Our starting design is an antibody Fv docked against a bacterial peroxiredoxin, mainly through two VH loops. Every structure and binding outcome here is a computational prediction, and none comes from an assay.

Target: MEKWVLQVMTGENWEHVLMMVKQNLERVDLKVVALGKAVVPLFAPGKVRQAMEEAVANGLNLEICTVSMEGAGLSGAELPKGATAQPGLVAISEARQQGYTYFVVA

Starting design: VH: QVQLQESGPGLVKPSQTLSLSCTVSGGLMKVPNLSWSWIRQYPGKGLEWIGYIYKDGSTNYNPSLKSRITISQHTSENQFSLKLNSVTVADTAVYYCARIHRRHVNSAILDIWGQGTMVTVSS VL: QSVLTQPPSASGSPGQSVTISCTGTSSDIGAYNYVSWYQHHPGKAPKLIISENNKRASGVPDRFSGSKSGNTASLTVSGLQAEDEAEYYCSSLDTSGNVVFGGGTKLTVL

The two are predicted to dock like this:
């Protein structure tokens, strides 16, 4: 069983990330870690948040970097449904210790 | 909007096989991070886990029931099933199906439950 | 016998706080396994309220909180309301991947 962790760093890549999730959610143990400016669209009403909440509802694991949230003024903001939050590099390190293949979506 | 619904007979005679089905609607079943579980509650007692099945068909069963349990998936029909052999009055319970969402290897989260179906084992 | 140990009952008056304990062993909670909490009103489906020791499920009021230390998890319900009267179950994995439950705690709001 393939296991992937996708690191997402910028808000410009969400359309690509959503396509990768749609194509792989049923065949890969899939984790997405949002860092940097990529966190911002997840906290606004819109297509990115809605699509990611739907993916999480269907088994995607979404983690959001708390350090990046703080830098964006989003500390204490309500997470997308079913997402979790922790320092993003900790999330990546933990996933790699569990055997996830690491990809950066730039 | 993902929903689970149990179905099956409410009355089963001793020594027969209890067969239940769970229909998954509004969501995907064939996802590696999800597994599909049966739980029961005997009258006046707590919850007892029966077992779960992964996308690949591998199962994990409660050791106390393992010799009598078969859990199967029917993903083309968005269903999974429980068979419990050689039932007795002690198997009278409310049976729930539930989805397990696994975010970590050390976690099993029963995040969506069916309404439950009462099964009475009686002559 | 349930694998995880909970008090069989707990009670409090409206507005008070109640804490329900869940004690496991080194083969489940103590083996770094996460704890979930479920609320069960008679005649309804059980409902996830806390996952991963302290994470509230969507739609669960912030008066519900969870913690874990060593082999013991705790669920705290503050600002008790009448609708909080229910059975509460803790759950975890054991080292063999089995799902284990506590025996349940019947919470009464006086």
């Amino acid at each position: 069983m393939e296991k992937w962790v996708l690191q997402v760093m910028t808000g410009e890549n969400w359309e690509h990330v959503l396509m990768m999730v749609k194509q792989n959610l049923e065949r890969v143990d899939l984790k997405v870690v949002a860092l940097g400016k990529a966190v911002v669209p997840l906290f606004a009403p819109g297509k990115v948040r809605q699509a990611m909440e739907e993916a999480v509802a269907n088994g995607l694991n979404l983690e959001i970097c708390t350090v990046s949230m703080e830098g964006a003024g989003l500390s204490g903001a309500e997470l997308p449904k079913g997402a979790t939050a922790q320092p993003g590099l900790v999330a990546i390190s933990e996933a790699r210790q569990q055997g996830y293949t690491y990809f950066v979506v730039a | 909007q993902v929903q689970l619904q149990e179905s099956g007979p409410g009355l089963v005679k001793p020594s027969q096989t209890l067969s239940l089905s769970c229909t998954v609607s509004g969501g995907l079943m064939k996802v590696p991070n999800l597994s599909w579980s049966w739980i029961r509650q005997y009258p006046g007692k707590g919850l007892e886990w029966i077992g779960y099945i992964y996308k690949d068909g591998s199962t994990n069963y409660n050791p106390s029931l393992k010799s009598r349990i078969t859990i199967s998936q029917h993903t083309s029909e968005n269903q999974f099933s429980l068979k419990l052999n050689s039932v007795t009055v002690a198997d009278t319970a409310v049976y729930y199906c539930a989805r397990i969402h696994r975010r970590h290897v050390n976690s099993a989260i029963l995040d969506i439950w069916g309404q439950g179906t009462m099964v009475t084992v009686s002559s | 016998q349930s694998v995880l140990t909970q008090p069989p009952s707990a009670s409090g008056s409206p507005g008070q706080s109640v804490t329900i304990s869940c004690t496991g062993t080194s083969s489940d909670i103590g083996a770094y396994n996460y704890v979930s909490w479920y609320q069960h009103h008679p005649g309804k489906a059980p409902k996830l309220i806390i996952s991963e020791n302290n994470k509230r499920a969507s739609g669960v009021p912030d008066r519900f909180s969870g913690s874990k230390s060593g082999n013991t998890a705790s669920l705290t319900v503050s600002g008790l309301q009448a609708e909080d009267e229910a059975e509460y179950y803790c759950s975890s994995l054991d080292t063999s991947g089995n799902v284990v439950f506590g025996g349940g705690t019947k919470l009464t709001v006086l």

Numbering runs sequentially along each chain. Binder residues carry a VH or VL label; unlabelled residues are the target's. CDR-H1 lies across L25 through L30 and reaches N58 and G59. CDR-H3 meets A57, G59, N61 and T84, while VL K55 also rests on T84. We compare each mutant with the best design so far, the incumbent.

## VH 55 and 101

We begin with K to Y at position 55 in CDR-H2 and H to R at position 101 in CDR-H3. The lysine hydrogen-bonds to the E26 backbone; the histidine lies against G59 and bonds to N61.

Modelling this pair suggests better binding, so both substitutions go forward. VH Y55 finds no steady partner, but VH R101 keeps the histidine's contacts and adds backbone bonds to V56 and L60. VH R103 also gains a bond to K31. Arginine's reach and multiple donors plausibly suit this helix end, though we cannot separate the substitutions.

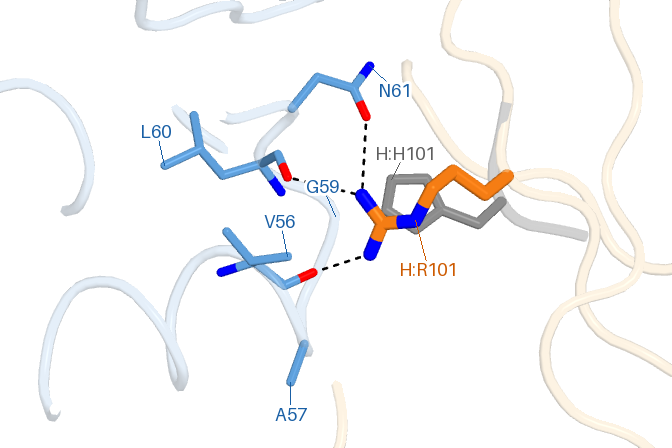
H to R at VH position 101 near V56, L60 and N61, with the old side chain gray, the new orange and the target blue. In every panel, a dashed line is a polar contact in that particular model; the description keeps to bonds found in a majority of the models.

## VH 101 and 103

Next, in CDR-H3, come R to M at position 101, the residue we just discussed, and R to K at position 103, which lies against N61 and T84.

Carrying these, the mutant is predicted to bind far more weakly than the incumbent. Methionine touches G59 and N61 without hydrogen-bonding, and lysine keeps N61 but loses T84. Either missing guanidinium group could matter.

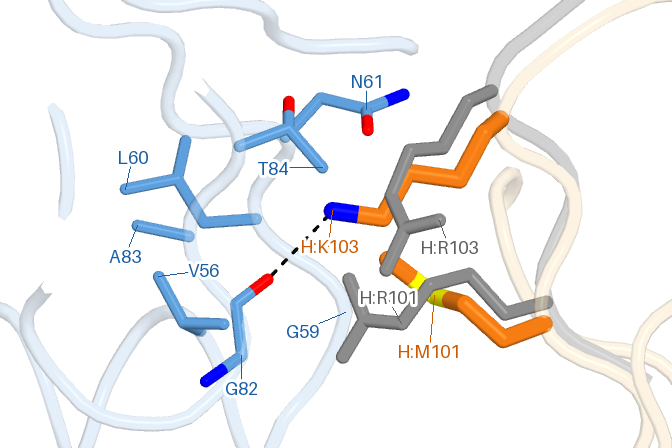
R to M at VH 101 and R to K at VH 103, with V56, N61 and T84.

## VH 33 and 102

Now take N to F at position 33 in CDR-H1 and R to Q at position 102 in CDR-H3. The asparagine touches D29 and bonds to the L30 and G59 backbones; the arginine's backbone bonds to N61.

Predicted engagement wanes sharply, and the mutant cannot be placed reliably. Phenylalanine may be too bulky and nonpolar for the asparagine's niche, but either substitution could be responsible.

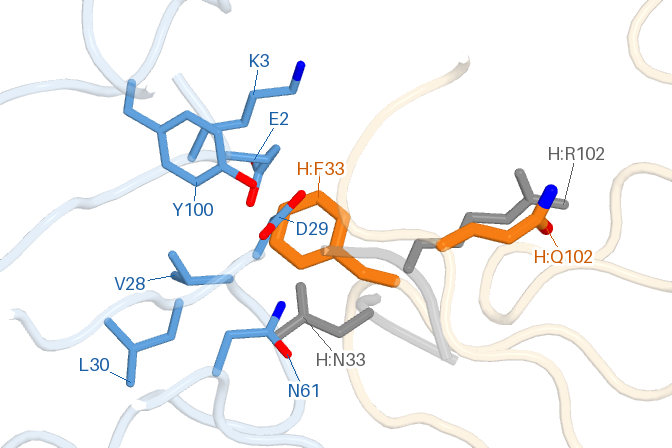
N to F at VH 33 and R to Q at VH 102, overlaid on the earlier pose near D29, L30 and N61.

## VH 101 and 105

Here CDR-H3 takes R to H at position 101 and V to S at position 105. The arginine bonds to V56, L60 and N61, and the valine leans on helical Q98.

If these go ahead, the incumbent is expected to remain the better binder. Histidine retains G59 and N61 without the backbone bonds, and serine lets go of Q98. Both losses may contribute.

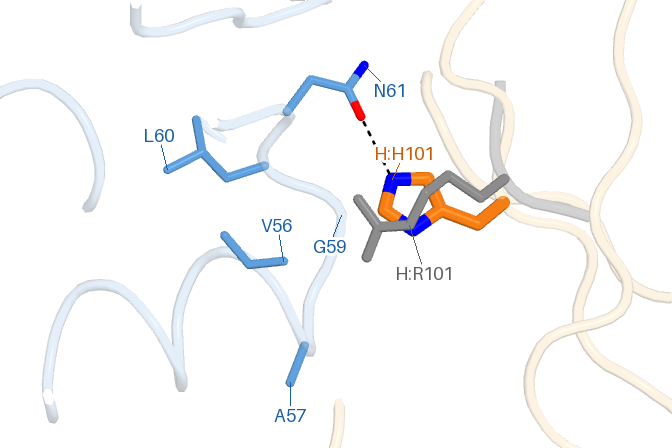
R to H at VH 101, beside V56, L60 and N61.

## VL 28

Over in CDR-L1, we try D to N at position 28, where the aspartate has no lasting target contact.

The short version: likely no change in predicted binding. Asparagine also stays clear of the target, and we keep the incumbent.

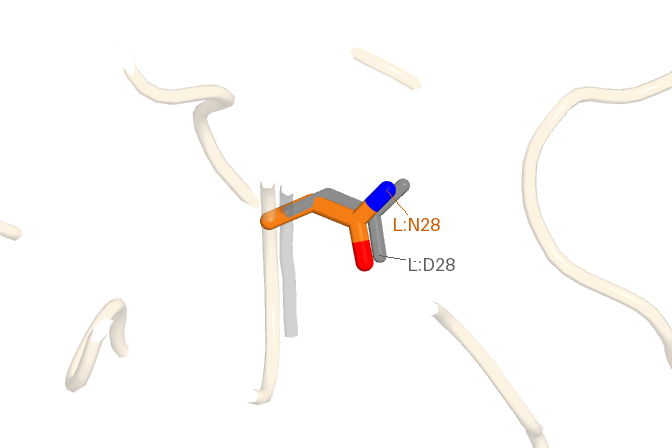
D to N at VL 28, with no target residue close enough to draw.

## VH 108

Consider A to G at position 108, a CDR-H3 site off the contact surface.

Here's my read: probably no real difference in computed affinity. Glycine makes no contact either, so the methyl group seems dispensable. The incumbent stays.

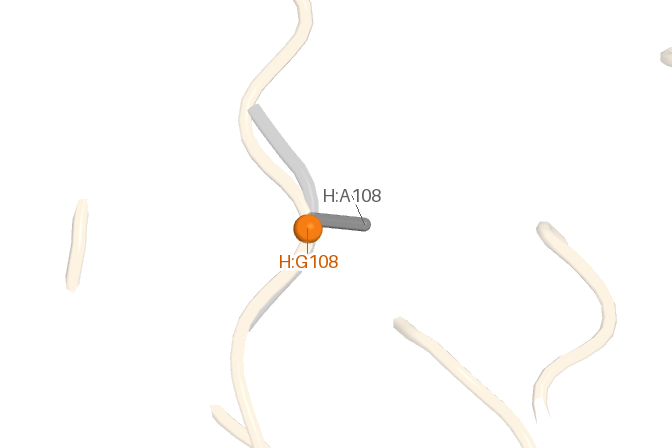
A to G at VH 108, with no target residue in range.

## VH 103

This mutant has only R to Q at position 103. The arginine lies across the strand residues N61 and T84, its backbone bonded to K31.

Modelling suggests far poorer binding. Glutamine keeps K31 and N61 but misses T84. Two other bonds disappear, VH R101 to N61 and VL S58 to G82. I infer that arginine's long, flat-ended side chain helps seat the surrounding interface.

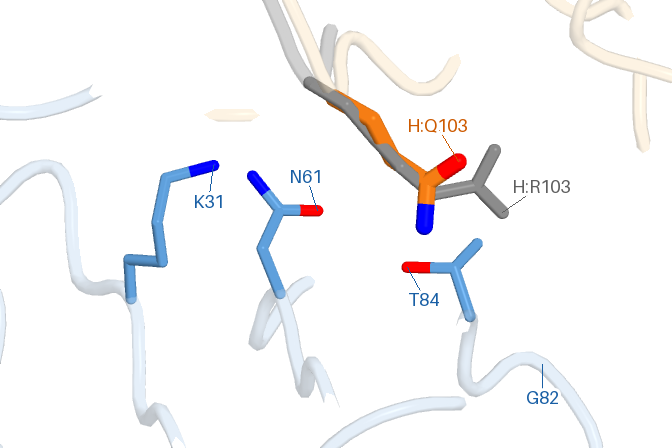
R to Q at VH 103, among K31, N61, G82 and T84.

## VH 32 and 34

In CDR-H1 we pair P to Q at position 32 with L to I at position 34. The proline nestles against E26 through D29, and the leucine covers G59.

With both, the mutant is probably a much weaker binder, and the prediction yields no trustworthy arrangement. Losing proline's rigidity or adding isoleucine's branch near the backbone might distort the loop.

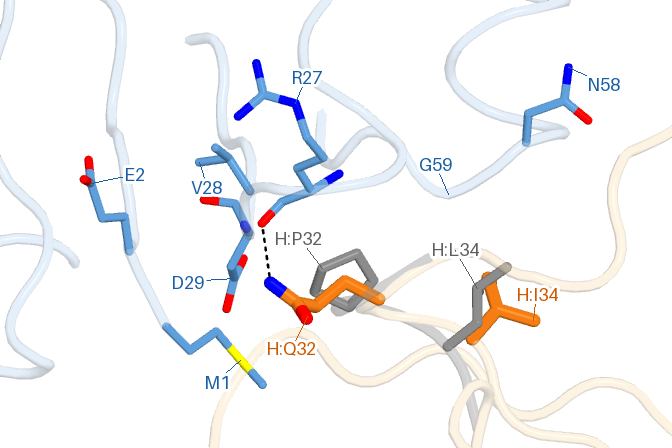
P to Q at VH 32 and L to I at VH 34, near R27, V28, D29 and G59.

## VH 99

At the base of CDR-H3 comes R to N at position 99. The arginine hydrogen-bonds to the A57 backbone.

Modelled engagement falls steeply. Asparagine, presumably too short, holds nothing, and VL S58 loses its bond to G82. New bonds from VH N33 to D29 and VH H104 to Q98 apparently cannot compensate.

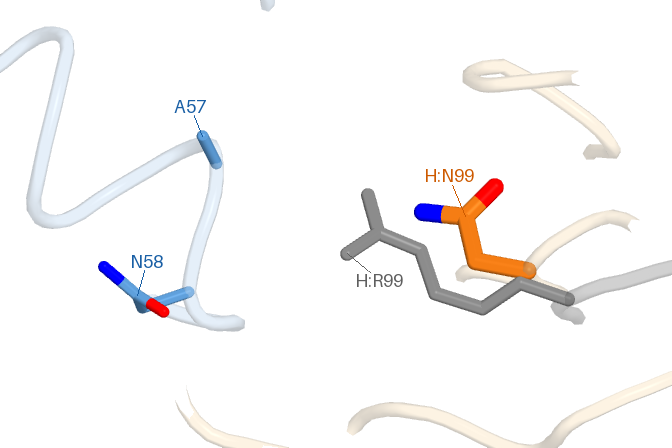
R to N at VH 99, beside A57 and N58.

## VH 109

We turn to I to E at position 109 in CDR-H3, where isoleucine has no stable hold on the target.

With this substitution, the incumbent is predicted to be outperformed, so we adopt it. Glutamate has no steady partner on the target either, leaving the gain unexplained by contacts. It might stabilize this arginine-rich loop.

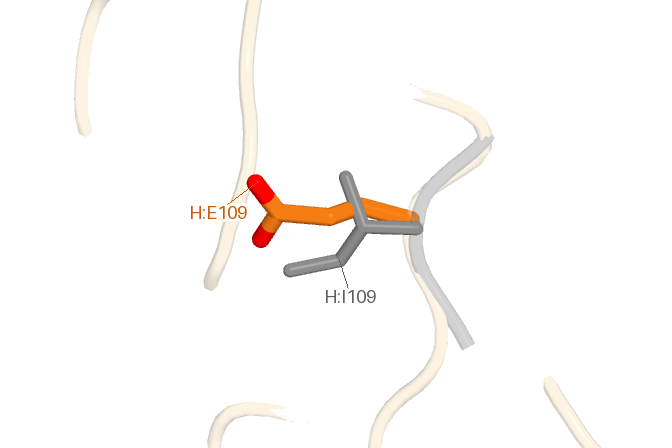
I to E at VH 109, with no target residue near enough to show.

## VH 55 and VL 58

We combine Y to L at VH position 55 with S to I at VL position 58, in CDR-L2. The tyrosine now rests on M1; the serine touches K81 and bonds to the G82 backbone.

In short, predicted binding is about the same, and the incumbent stands. Leucine leaves M1, while isoleucine trades the hydrogen bond for packing against K81 and G82. Both sites seem tolerant, unless opposing effects cancel.

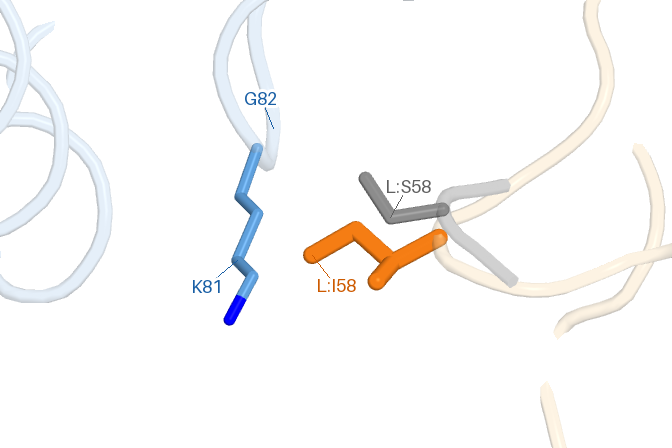
S to I at VL 58, beside K81 and G82.

## VL 28 again

We revisit D to N at position 28, now alongside VH E109. The aspartate still sits away from the target.

My read is a probable gain in computed affinity, and this mutant becomes the incumbent. Asparagine adds no contact to explain it. Since the same substitution was neutral earlier, its benefit may depend on the background or reflect variation between predictions.

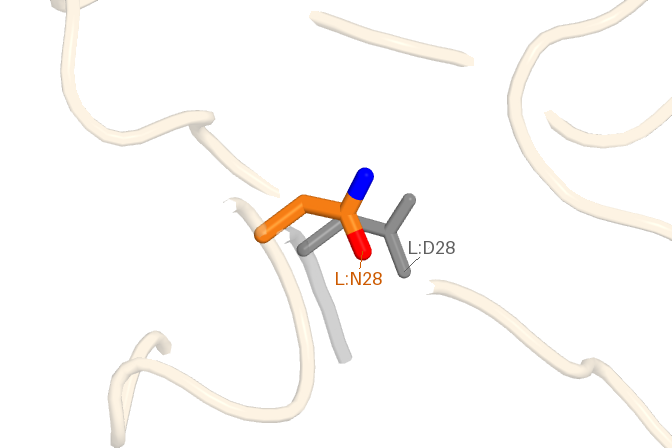
D to N at VL 28, with no target residue within drawing distance.

## VH 55 and 103

Take Y to D at position 55 and R to S at position 103. The tyrosine touches M1; the arginine spans N61 and T84 and now bonds to the G82 backbone as well as K31.

Modelling points to much poorer binding. Aspartate only grazes M1, and serine retains just the backbone bond to K31. Bonds from VH H104 to K31 and VH V105 to Q98 also vanish. Given the glutamine mutant, I suspect the missing arginine, though aspartate may contribute.

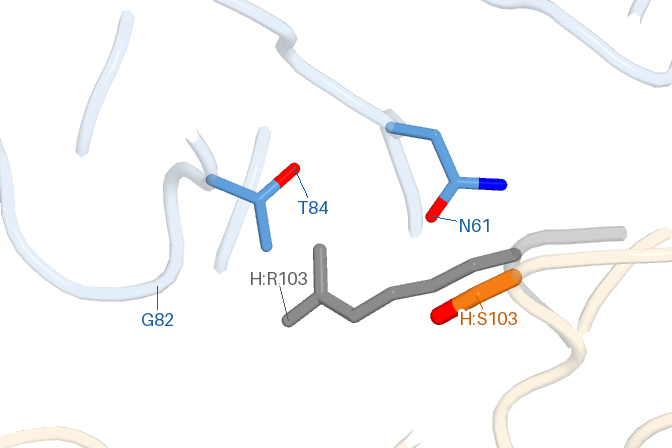
R to S at VH 103, with N61, G82 and T84.

## VH 27 and 32

Back in CDR-H1, we make G to V at position 27 and P to L at position 32. Glycine just brushes N58, while proline contacts M1 and E26 through D29.

This mutant is predicted to bind far more weakly. Valine settles against N58, and leucine gains a backbone bond to L25 but loses E26. VH L28 loses E26 too, VH N33 loses L30, and VH Y55 leaves M1. Glycine, proline or both probably maintain the loop's fit.

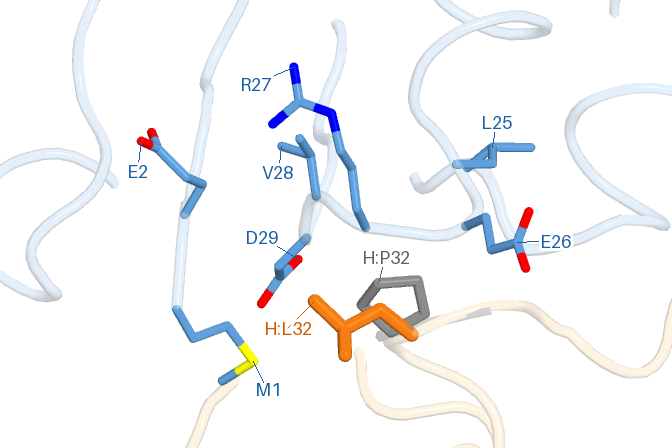
P to L at VH 32, facing M1 and L25 through D29.

## VH 101 and 105 again

In CDR-H3 we try R to F at position 101 and V to A at position 105. The arginine bonds to V56, L60 and N61; the valine packs against Q98 and bonds to it through the backbone.

Predicted engagement drops heavily. Phenylalanine lies on G59, L60 and N61 but offers no side-chain donors, and alanine scarcely reaches Q98. Nearby, the N61 backbone bond shifts from VH R102 to VH R103, VH H104 loses its K31 bond, and VL K55 leaves T84. Nonpolar packing seems a poor replacement for arginine's bonds, although the smaller alanine may share the blame.

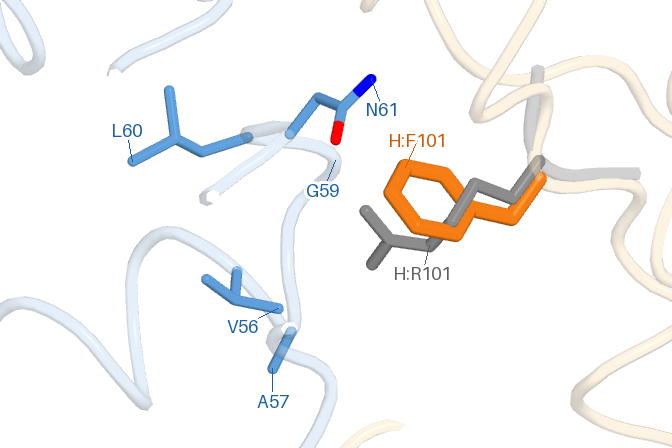
R to F at VH 101, against V56, G59, L60 and N61.

## What this target wants

The best design carries VH Y55, VH R101, VH E109 and VL N28. It is predicted to bind far better than the start, with a confidently modelled interface.

Final design: VH: QVQLQESGPGLVKPSQTLSLSCTVSGGLMKVPNLSWSWIRQYPGKGLEWIGYIYYDGSTNYNPSLKSRITISQHTSENQFSLKLNSVTVADTAVYYCARIRRRHVNSAELDIWGQGTMVTVSS VL: QSVLTQPPSASGSPGQSVTISCTGTSSNIGAYNYVSWYQHHPGKAPKLIISENNKRASGVPDRFSGSKSGNTASLTVSGLQAEDEAEYYCSSLDTSGNVVFGGGTKLTVL

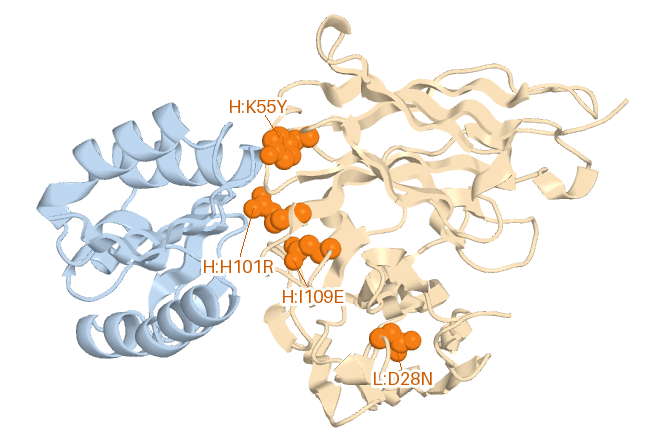
The final complex, with the target pale blue, the binder pale orange and the substituted side chains as orange spheres.

The predictions favor long hydrogen-bond donors in CDR-H3 that reach the target's exposed backbone: VH R99 for A57, VH R101 for V56, L60 and N61, and VH R103 across N61 and T84 to G82. Single substitutions support VH positions 99 and 103; the case for 101 rests on paired ones.

With similar caution about pairs, they favor keeping CDR-H1's shape, with rigid VH P32 against E26 through D29 and small, polar VH N33 bonding to L30 and G59, and keeping VH V105 against Q98. VH 55, VH 108 and VL 58 look more forgiving, while VH E109 and, less certainly, VL N28 help without direct contact. Above all, the predictions argue against shortening those three arginines, replacing their donors with nonpolar bulk, or reshaping CDR-H1.